Student: What are the target and the starting design?

Tutor: The target is shikimate kinase from Gammaproteobacteria: MNTLDATRSTKTAAITLIGMAGAGKSTIGVLLAKRLVKRFVDTDLVIQETEQRSLQDILNRDGYLELRAVEARVLQCVDPAGAVVATGGSAVYSVTAMAHLSSATKVVYLKVPLAEVIRRIGDYSGRGIAKPPEQSLEDTFKERQRKYERWADLTVDATRPVETVVNEICTWLKQQTRP

The starting design is a 64-residue minibinder: QDFFDKLSGEERFAIVEYLVNLFAKYLTEEQRDEILAKADPANADEDAIEDVVFRMAKAVRAAR

Here is the predicted structure of the unmutated complex.
């Protein structure tokens, strides 16, 4: 038996992380990618690199629908093979982007109650949240939760310590032999 | 206010057709016909289309 065969028994599908801003997608994603020996892709960073602008600048100048459209285009260009992909909170609004990701990855929803989202992100002005300016964060949360739950292959309580969340995801992935 | 939510039934159907063609090598003819039938603009609402796209993505993943 060579080392590749031994690690293949624990090697798992590529992963897409979804959830609200503040759910820990980038932090959990980096740790997952390290644990699973995969690439890490943060799609918010890809958007900013591609556009040479912050998410908030795109939102302020072009509006939330254009930010969502830019995100959808970038997501469809990401190669999800062999990756842990951390998505922006509004990725689920694009069925084309989600079809692209979900066709090649297991989708994990990092679930955090609204009260905890508010606590974690605090002043969310400047965070590039692609929502109508007049829509409250509460209404945005309700609207998105249905979509996150629809697309998820696994929903995880992300209020728990990061290491616990990473271990739970890894344990679940081992149970998903040959997706 | 939502990108997908602002589309007509015909535009949503066009997106489903696009995805079916994009994923054609992973889908059987029967699967493609069923997907397109479920996406028929006469009967499918927004939630039905999202469900069709979700199920298509899962079928493609299983075939890869």
């Amino acid at each position: 038996m060579n080392t590749l065969d031994a690690t293949r028994s624990t090697k798992t599908a590529a992963i897409t992380l979804i959830g609200m801003a503040g759910a820990g997608k980038s932090t959990i994603g980096v740790l997952l990618a390290k644990r699973l020996v995969k690439r890490f892709v943060d799609t918010d960073l890809v958007i900013q690199e591609t556009e040479q602008r912050s998410l908030q600048d795109i939102l302020n100048r072009d509006g939330y629908l254009e930010l969502r459209a830019v995100e959808a285009r970038v997501l469809q260009c990401v190669d999800p093979a062999g990756a842990v992909v951390a998505t922006g909170g509004s990725a689920v609004y694009s069925v084309t982007a989600m079809a692209h990701l979900s066709s090649a990855t297991k989708v994990v929803y990092l679930k955090v109650p609204l009260a905890e989202v508010i606590r974690r992100i605090g002043d969310y002005s400047g965070r590039g949240i692609a929502k109508p300016p007049e829509q409250s964060l509460e209404d945005t949360f309700k609207e998105r939760q249905r979509k996150y739950e629809r697309w998820a292959d696994l929903t995880v309580d992300a209020t728990r310590p990061v290491e616990t969340v990473v271990n739970e995801i890894c344990t679940w992935l081992k149970q998903q032999t040959r997706p | 206010q939502d990108f997908f939510d602002k589309l007509s039934g015909e535009e949503r159907f066009a997106i489903v057709e696009y995805l079916v063609n994009l994923f054609a090598k992973y889908l059987t003819e029967e699967q493609r016909d069923e997907i397109l039938a479920k996406a028929d603009p006469a009967n499918a609402d927004e939630d039905a289309i999202e469900d069709v796209v979700f199920r298509m993505a899962k079928a493609v993943r299983a075939a890869r």

Student: Where do they meet?

Tutor: Mainly on a helical surface of the target, where V95, T96, A99 and S103 lie beside W151, the basic R146, K147 and R150, and the acidic loop residue D153. The binder presents its third helix, with help from its first helix and N-terminal loop. All structures and binding outcomes here are computed, not measured.

Student: Round one is E50Y. What is the predicted effect on binding?

Tutor: Decline, and a large one. E50, in the binder's third helix, forms salt bridges with the target's R146, K147 and R150 and rests against V95. With tyrosine, no reliable bound arrangement emerges. A bulky, neutral ring is probably a poor replacement for an acid among positive charges.

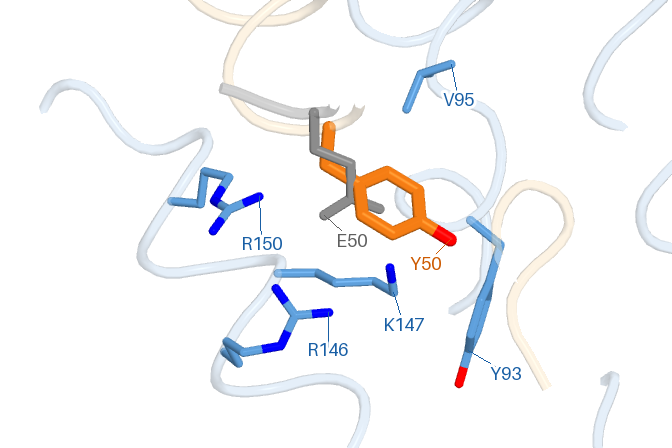
E50Y laid onto the earlier design's pose near Y93, V95, R146, K147 and R150, with the old side chain gray, the new one orange and target residues blue. The close-ups each come from a single predicted structure, whose polar contacts are dashed; some don't hold up in repeat predictions, and the text doesn't count them.

Student: Does F3L/F4V weaken or strengthen the modelled association?

Tutor: It weakens it greatly. In the binder's N-terminal loop, F3 grazes the target's L65 and R68, while F4 lies against V95. The variant has no dependable pose. The smaller side chains may lose useful nonpolar contact, but neither can be blamed alone.

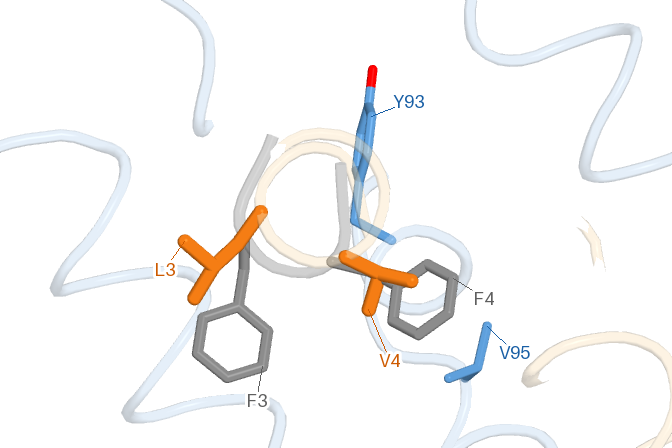
F3L/F4V laid onto the earlier design's pose, with the target's Y93 and V95.

Student: Is E50M/R61P an upgrade?

Tutor: No, a large predicted downgrade, with no convincing placement on the target. Methionine cannot make E50's salt bridges. R61, later in the same helix, pairs with the target's D153 and hydrogen-bonds to the T105 backbone; proline can do neither and tends to disrupt helices. Either substitution could be responsible.

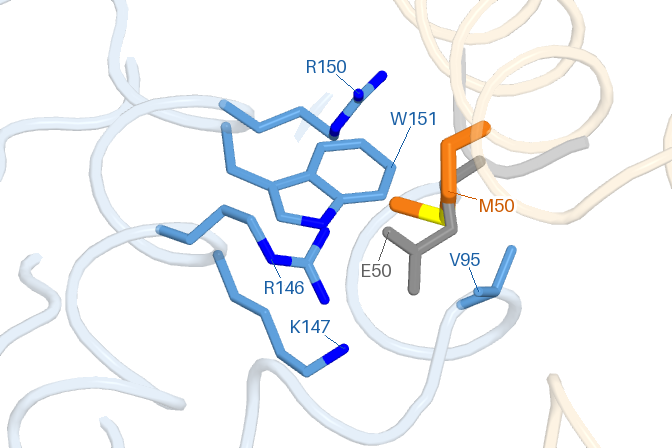
E50M with the target's V95, R146, K147, R150 and W151.

Student: Is D2N likely to harm binding?

Tutor: Yes, likely harmful. The binder's loop residue D2 only brushes the target's L65, R68 and Y93, yet the asparagine variant's pose is uncertain. The negative charge may matter near R68, though such faint contacts don't really explain the loss.

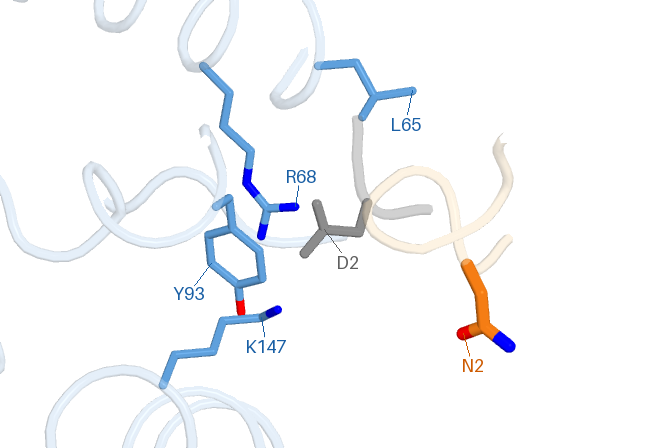
D2N laid onto the earlier design's pose, with the target's L65, R68, Y93 and K147.

Student: Is F23M predicted to improve on the running best?

Tutor: No, it is a long step backward. F23, in the binder's first helix, covers the target's A99 and S103. With methionine, the binder finds no trustworthy pose. Perhaps these small residues need a broad, rigid ring over them, or the ring helps hold the binder's helices together.

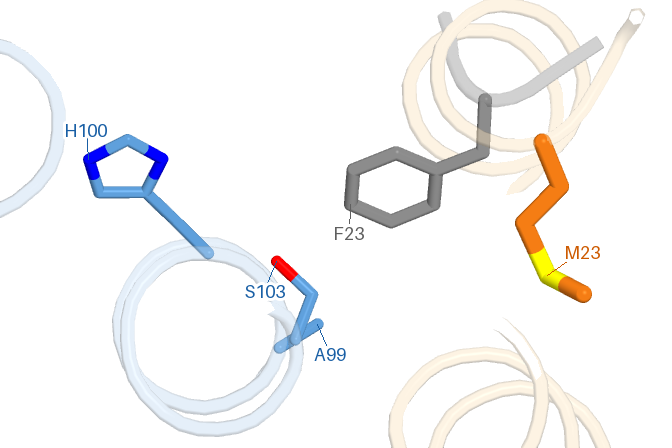
F23M with the target's A99, H100 and S103.

Student: Is F54R worth synthesizing if I want tighter binding?

Tutor: Yes, the prediction makes it likely worthwhile. F54, in the third helix, leans on the target's R150 and W151. Arginine keeps both contacts and adds a hydrogen bond to R150's backbone, so a long, flexible chain appears to suit this spot. The binder's D47 also gains a salt bridge with R150, and R61 a hydrogen bond to the target's S102 backbone, while V53 loses touch with W151. F54R becomes the running best.

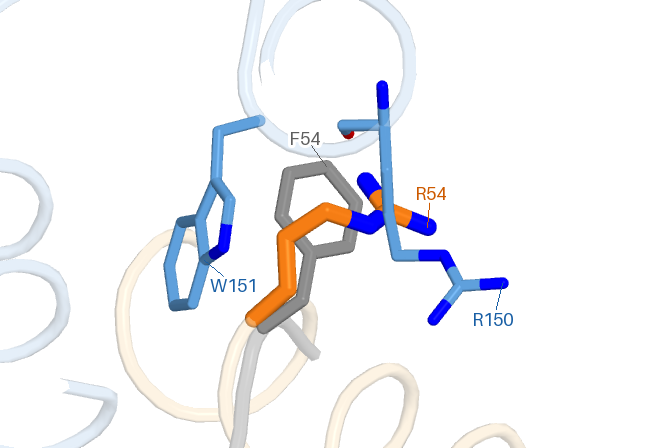
F54R with the target's R150 and W151.

Student: Give me a verdict on the expected effect of V53M.

Tutor: Decline, a steep one. The binder's V53, in the third helix, sits against the target's V95. Methionine leaves the complex without a credible pose, which suggests too little room for a longer side chain.

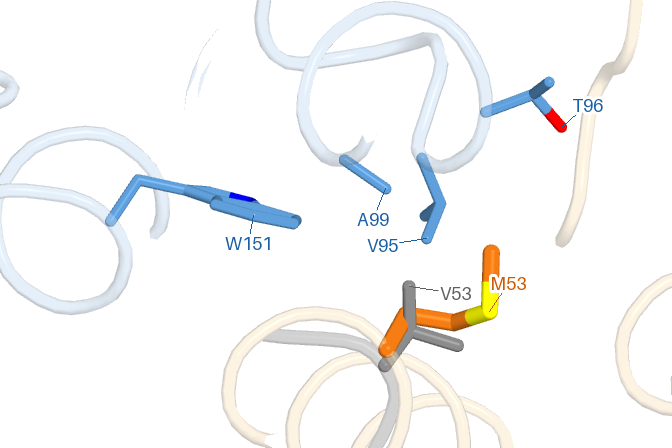
V53M with the target's V95, T96, A99 and W151.

Student: Does F23Y/A59L loosen or tighten the association?

Tutor: It tightens it in the prediction. Y23 keeps the ring against the target's S103 but gives up A99. Position 59, in the third helix, makes no lasting target contact as alanine or leucine. The binder's D51 gains a salt bridge with R150, while E50 stops packing against that arginine. The credit can't be divided, and both substitutions join the running best.

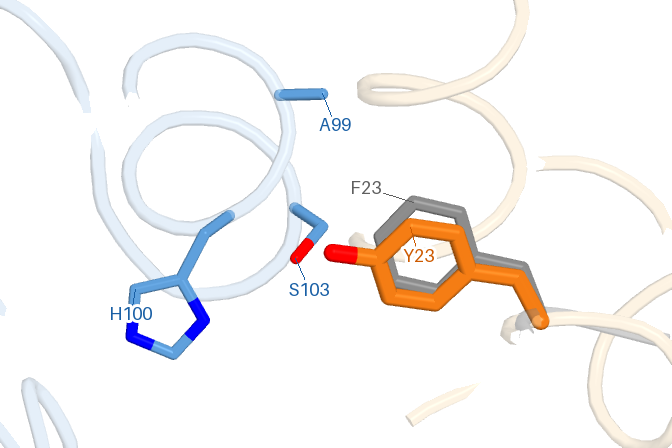
F23Y with the target's A99, H100 and S103.

Student: Would F3Y/I15W count as an upgrade?

Tutor: No, it is a computed downgrade. The binder's F3 now rests on the target's L65, whereas Y3 holds no consistent contact. In the first helix, W15 settles against T96, which I15 only skims, but E50 loses its salt bridge with R150. The added contact seems not to repay the losses, whichever substitution causes them.

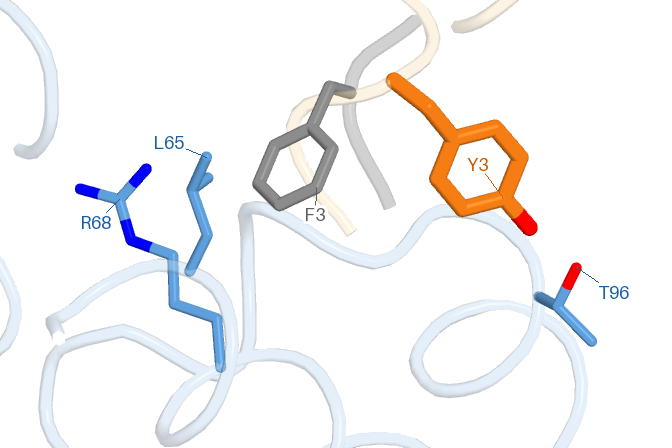
F3Y with the target's L65, R68 and T96.

Student: Should I expect F4L to hurt binding?

Tutor: No, it is likely beneficial. Leucine touches the target's V95 just as phenylalanine does. The gains lie elsewhere: the binder's F3 reaches Y93 and S94, and its R64 hydrogen-bonds to the S103 backbone. A somewhat smaller residue may let the loop settle better. Since valine appears only alongside F3L, the lower size limit is unknown. F4L is carried forward.

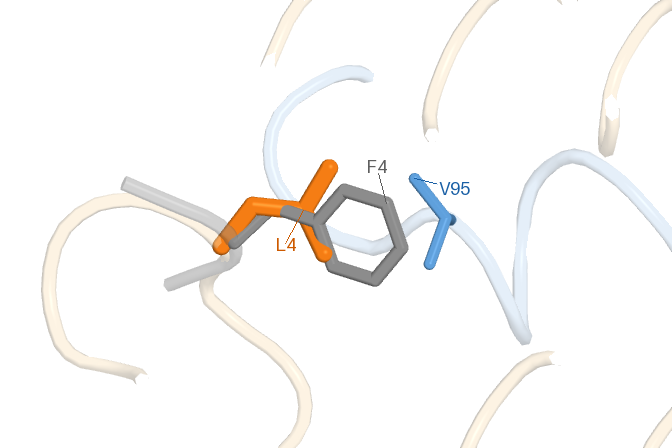
F4L with the target's V95.

Student: Does K6L/A37R beat the running best in the predictions?

Tutor: No, they are roughly equal. The binder's loop residue 6 lies against the target's L65 as lysine or leucine, presumably through its hydrocarbon portion. Position 37, in the second helix, has no persistent target contact either way. Neither substitution is kept.

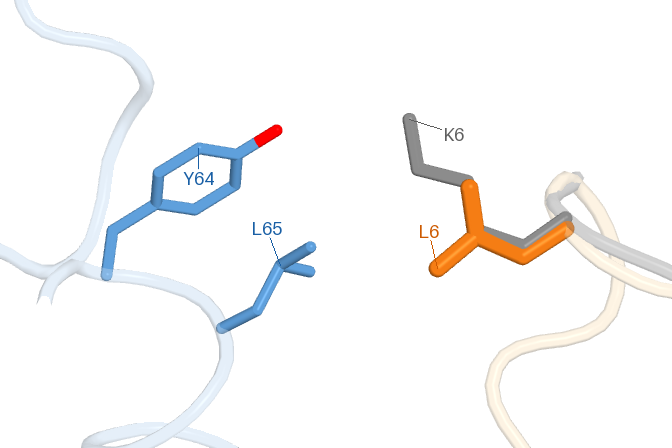
K6L with the target's Y64 and L65.

Student: For tighter binding, is R54M worth making?

Tutor: Probably not; predicted binding looks unchanged. Methionine loses the hydrogen bond to the target's R150 backbone, but packs against R150 and W151 and removes a positive charge beside R150. The binder's D47 gains a salt bridge there, while A57 and R64 lose contacts with A99 and S103, respectively. These effects may cancel, so that hydrogen bond seems dispensable. R54 stays.

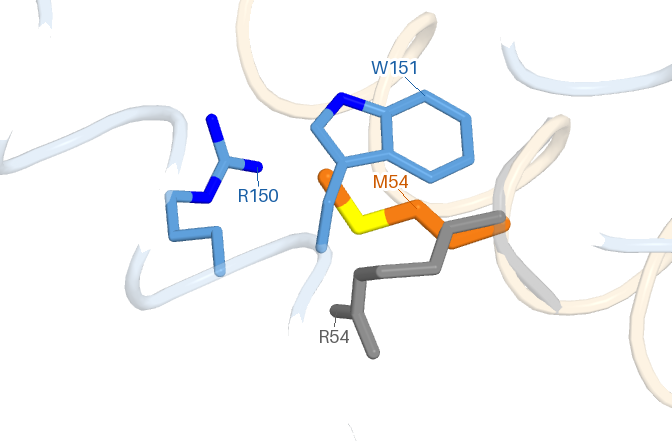
R54M with the target's R150 and W151.

Student: What does E50L do to predicted binding?

Tutor: Decline. Leucine preserves E50's contact with the target's W151 but forfeits the salt bridges to K147 and R150. The binder's K58 also loses its pairing with D153, and a new bridge from D47 to R150 apparently cannot compensate. Together with the tyrosine and methionine rounds, this points to a need for negative charge at position 50.

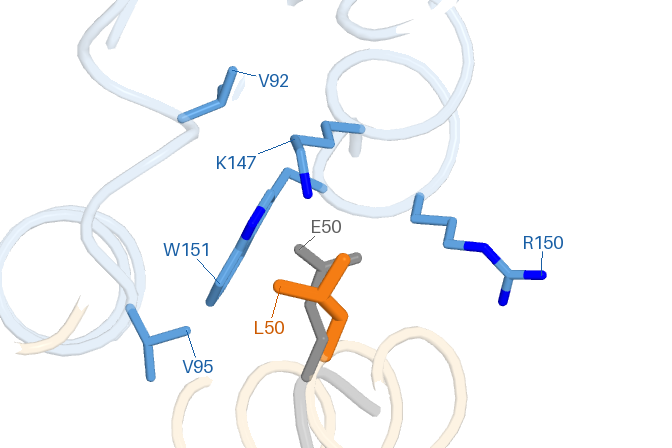
E50L with the target's V92, V95, K147, R150 and W151.

Student: Does A44S/D51E weaken or strengthen the association?

Tutor: Neither, by the prediction. The binder's loop position 44 makes no regular target contact before or after. In the third helix, E51 keeps D51's salt bridge with the target's R150, so either acid seems to serve. D47 and E50 gain contacts while R54 and R61 lose hydrogen bonds, and the running best stands.

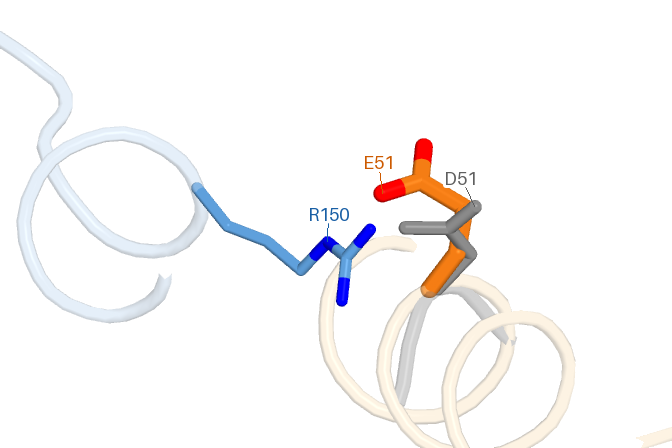
D51E with the target's R150.

Student: Is K6R an upgrade?

Tutor: No, more of a predicted sidegrade. Arginine lies against the target's L65 as lysine does. As with leucine, a stretch of hydrocarbon appears sufficient, and the binder keeps K6.

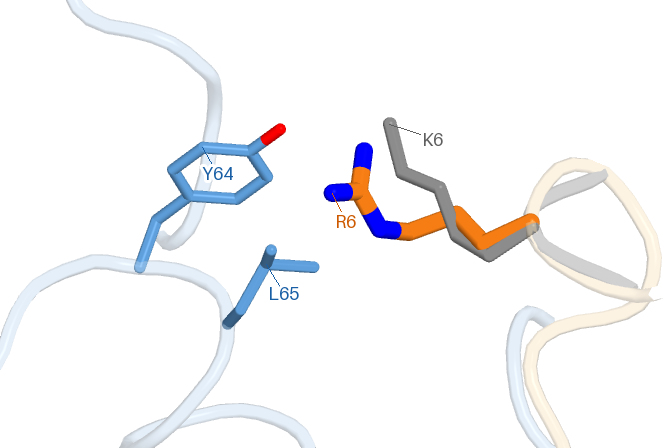
K6R with the target's Y64 and L65.

Student: Is R61K likely to be harmful to binding?

Tutor: Yes, likely harmful. Lysine retains the salt bridge with the target's D153 and the hydrogen bonds to the S102 and T105 backbones. However, it loses the packing against T105 and K106 and a backbone-to-backbone hydrogen bond with S103. The binder's A57 and R64 also lose contacts. Arginine's broad, flat tip probably fills this spot better, so charge alone seems insufficient.

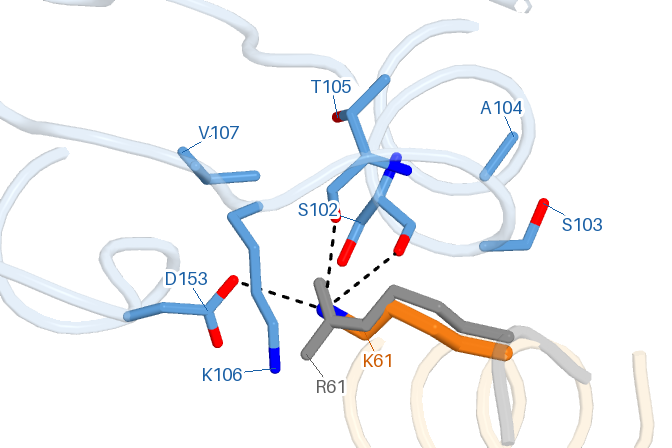
R61K with the target's S102, S103, A104, T105, K106, V107 and D153.

Student: Which design comes out best overall?

Tutor: The one carrying F4L/F23Y/F54R/A59L, predicted to bind far better than the start, with a confidently modelled interface: QDFLDKLSGEERFAIVEYLVNLYAKYLTEEQRDEILAKADPANADEDAIEDVVRRMAKLVRAAR

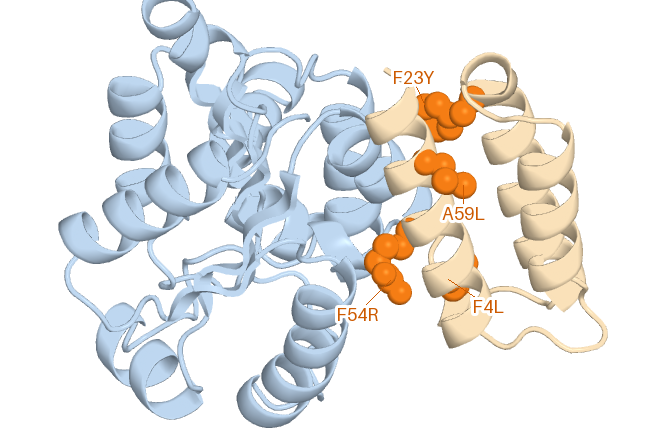
The whole final complex, with the target pale blue, the binder pale orange and the side chains that differ from the start as orange spheres.

Student: So what does this target want from a binder?

Tutor: The predictions favor acids facing its basic patch of R146, K147 and R150. The binder's E50 is the clearest case, supported by E46, D47 and an acid at 51. Toward the target's D153 they favor positive charge, supplied by K58 and R61, with arginine preferred over lysine at 61.

For packing, they favor a compact valine at binder position 53 and leucine at 4, both against the target's V95. Position 23 appears to need an aromatic ring over S103, while 54 takes a long, flexible arginine or methionine against W151. The binder's L19, A57 and V60 complete the cover over the target's T96, A99 and S103, though no round tests them. D2 and F3 seem best retained, although F3 is only ever changed with a partner, whereas position 6 is tolerant.

The predictions argue against neutralizing position 50 or 2, lengthening 53, removing the ring at 23, or replacing the arginine at 61.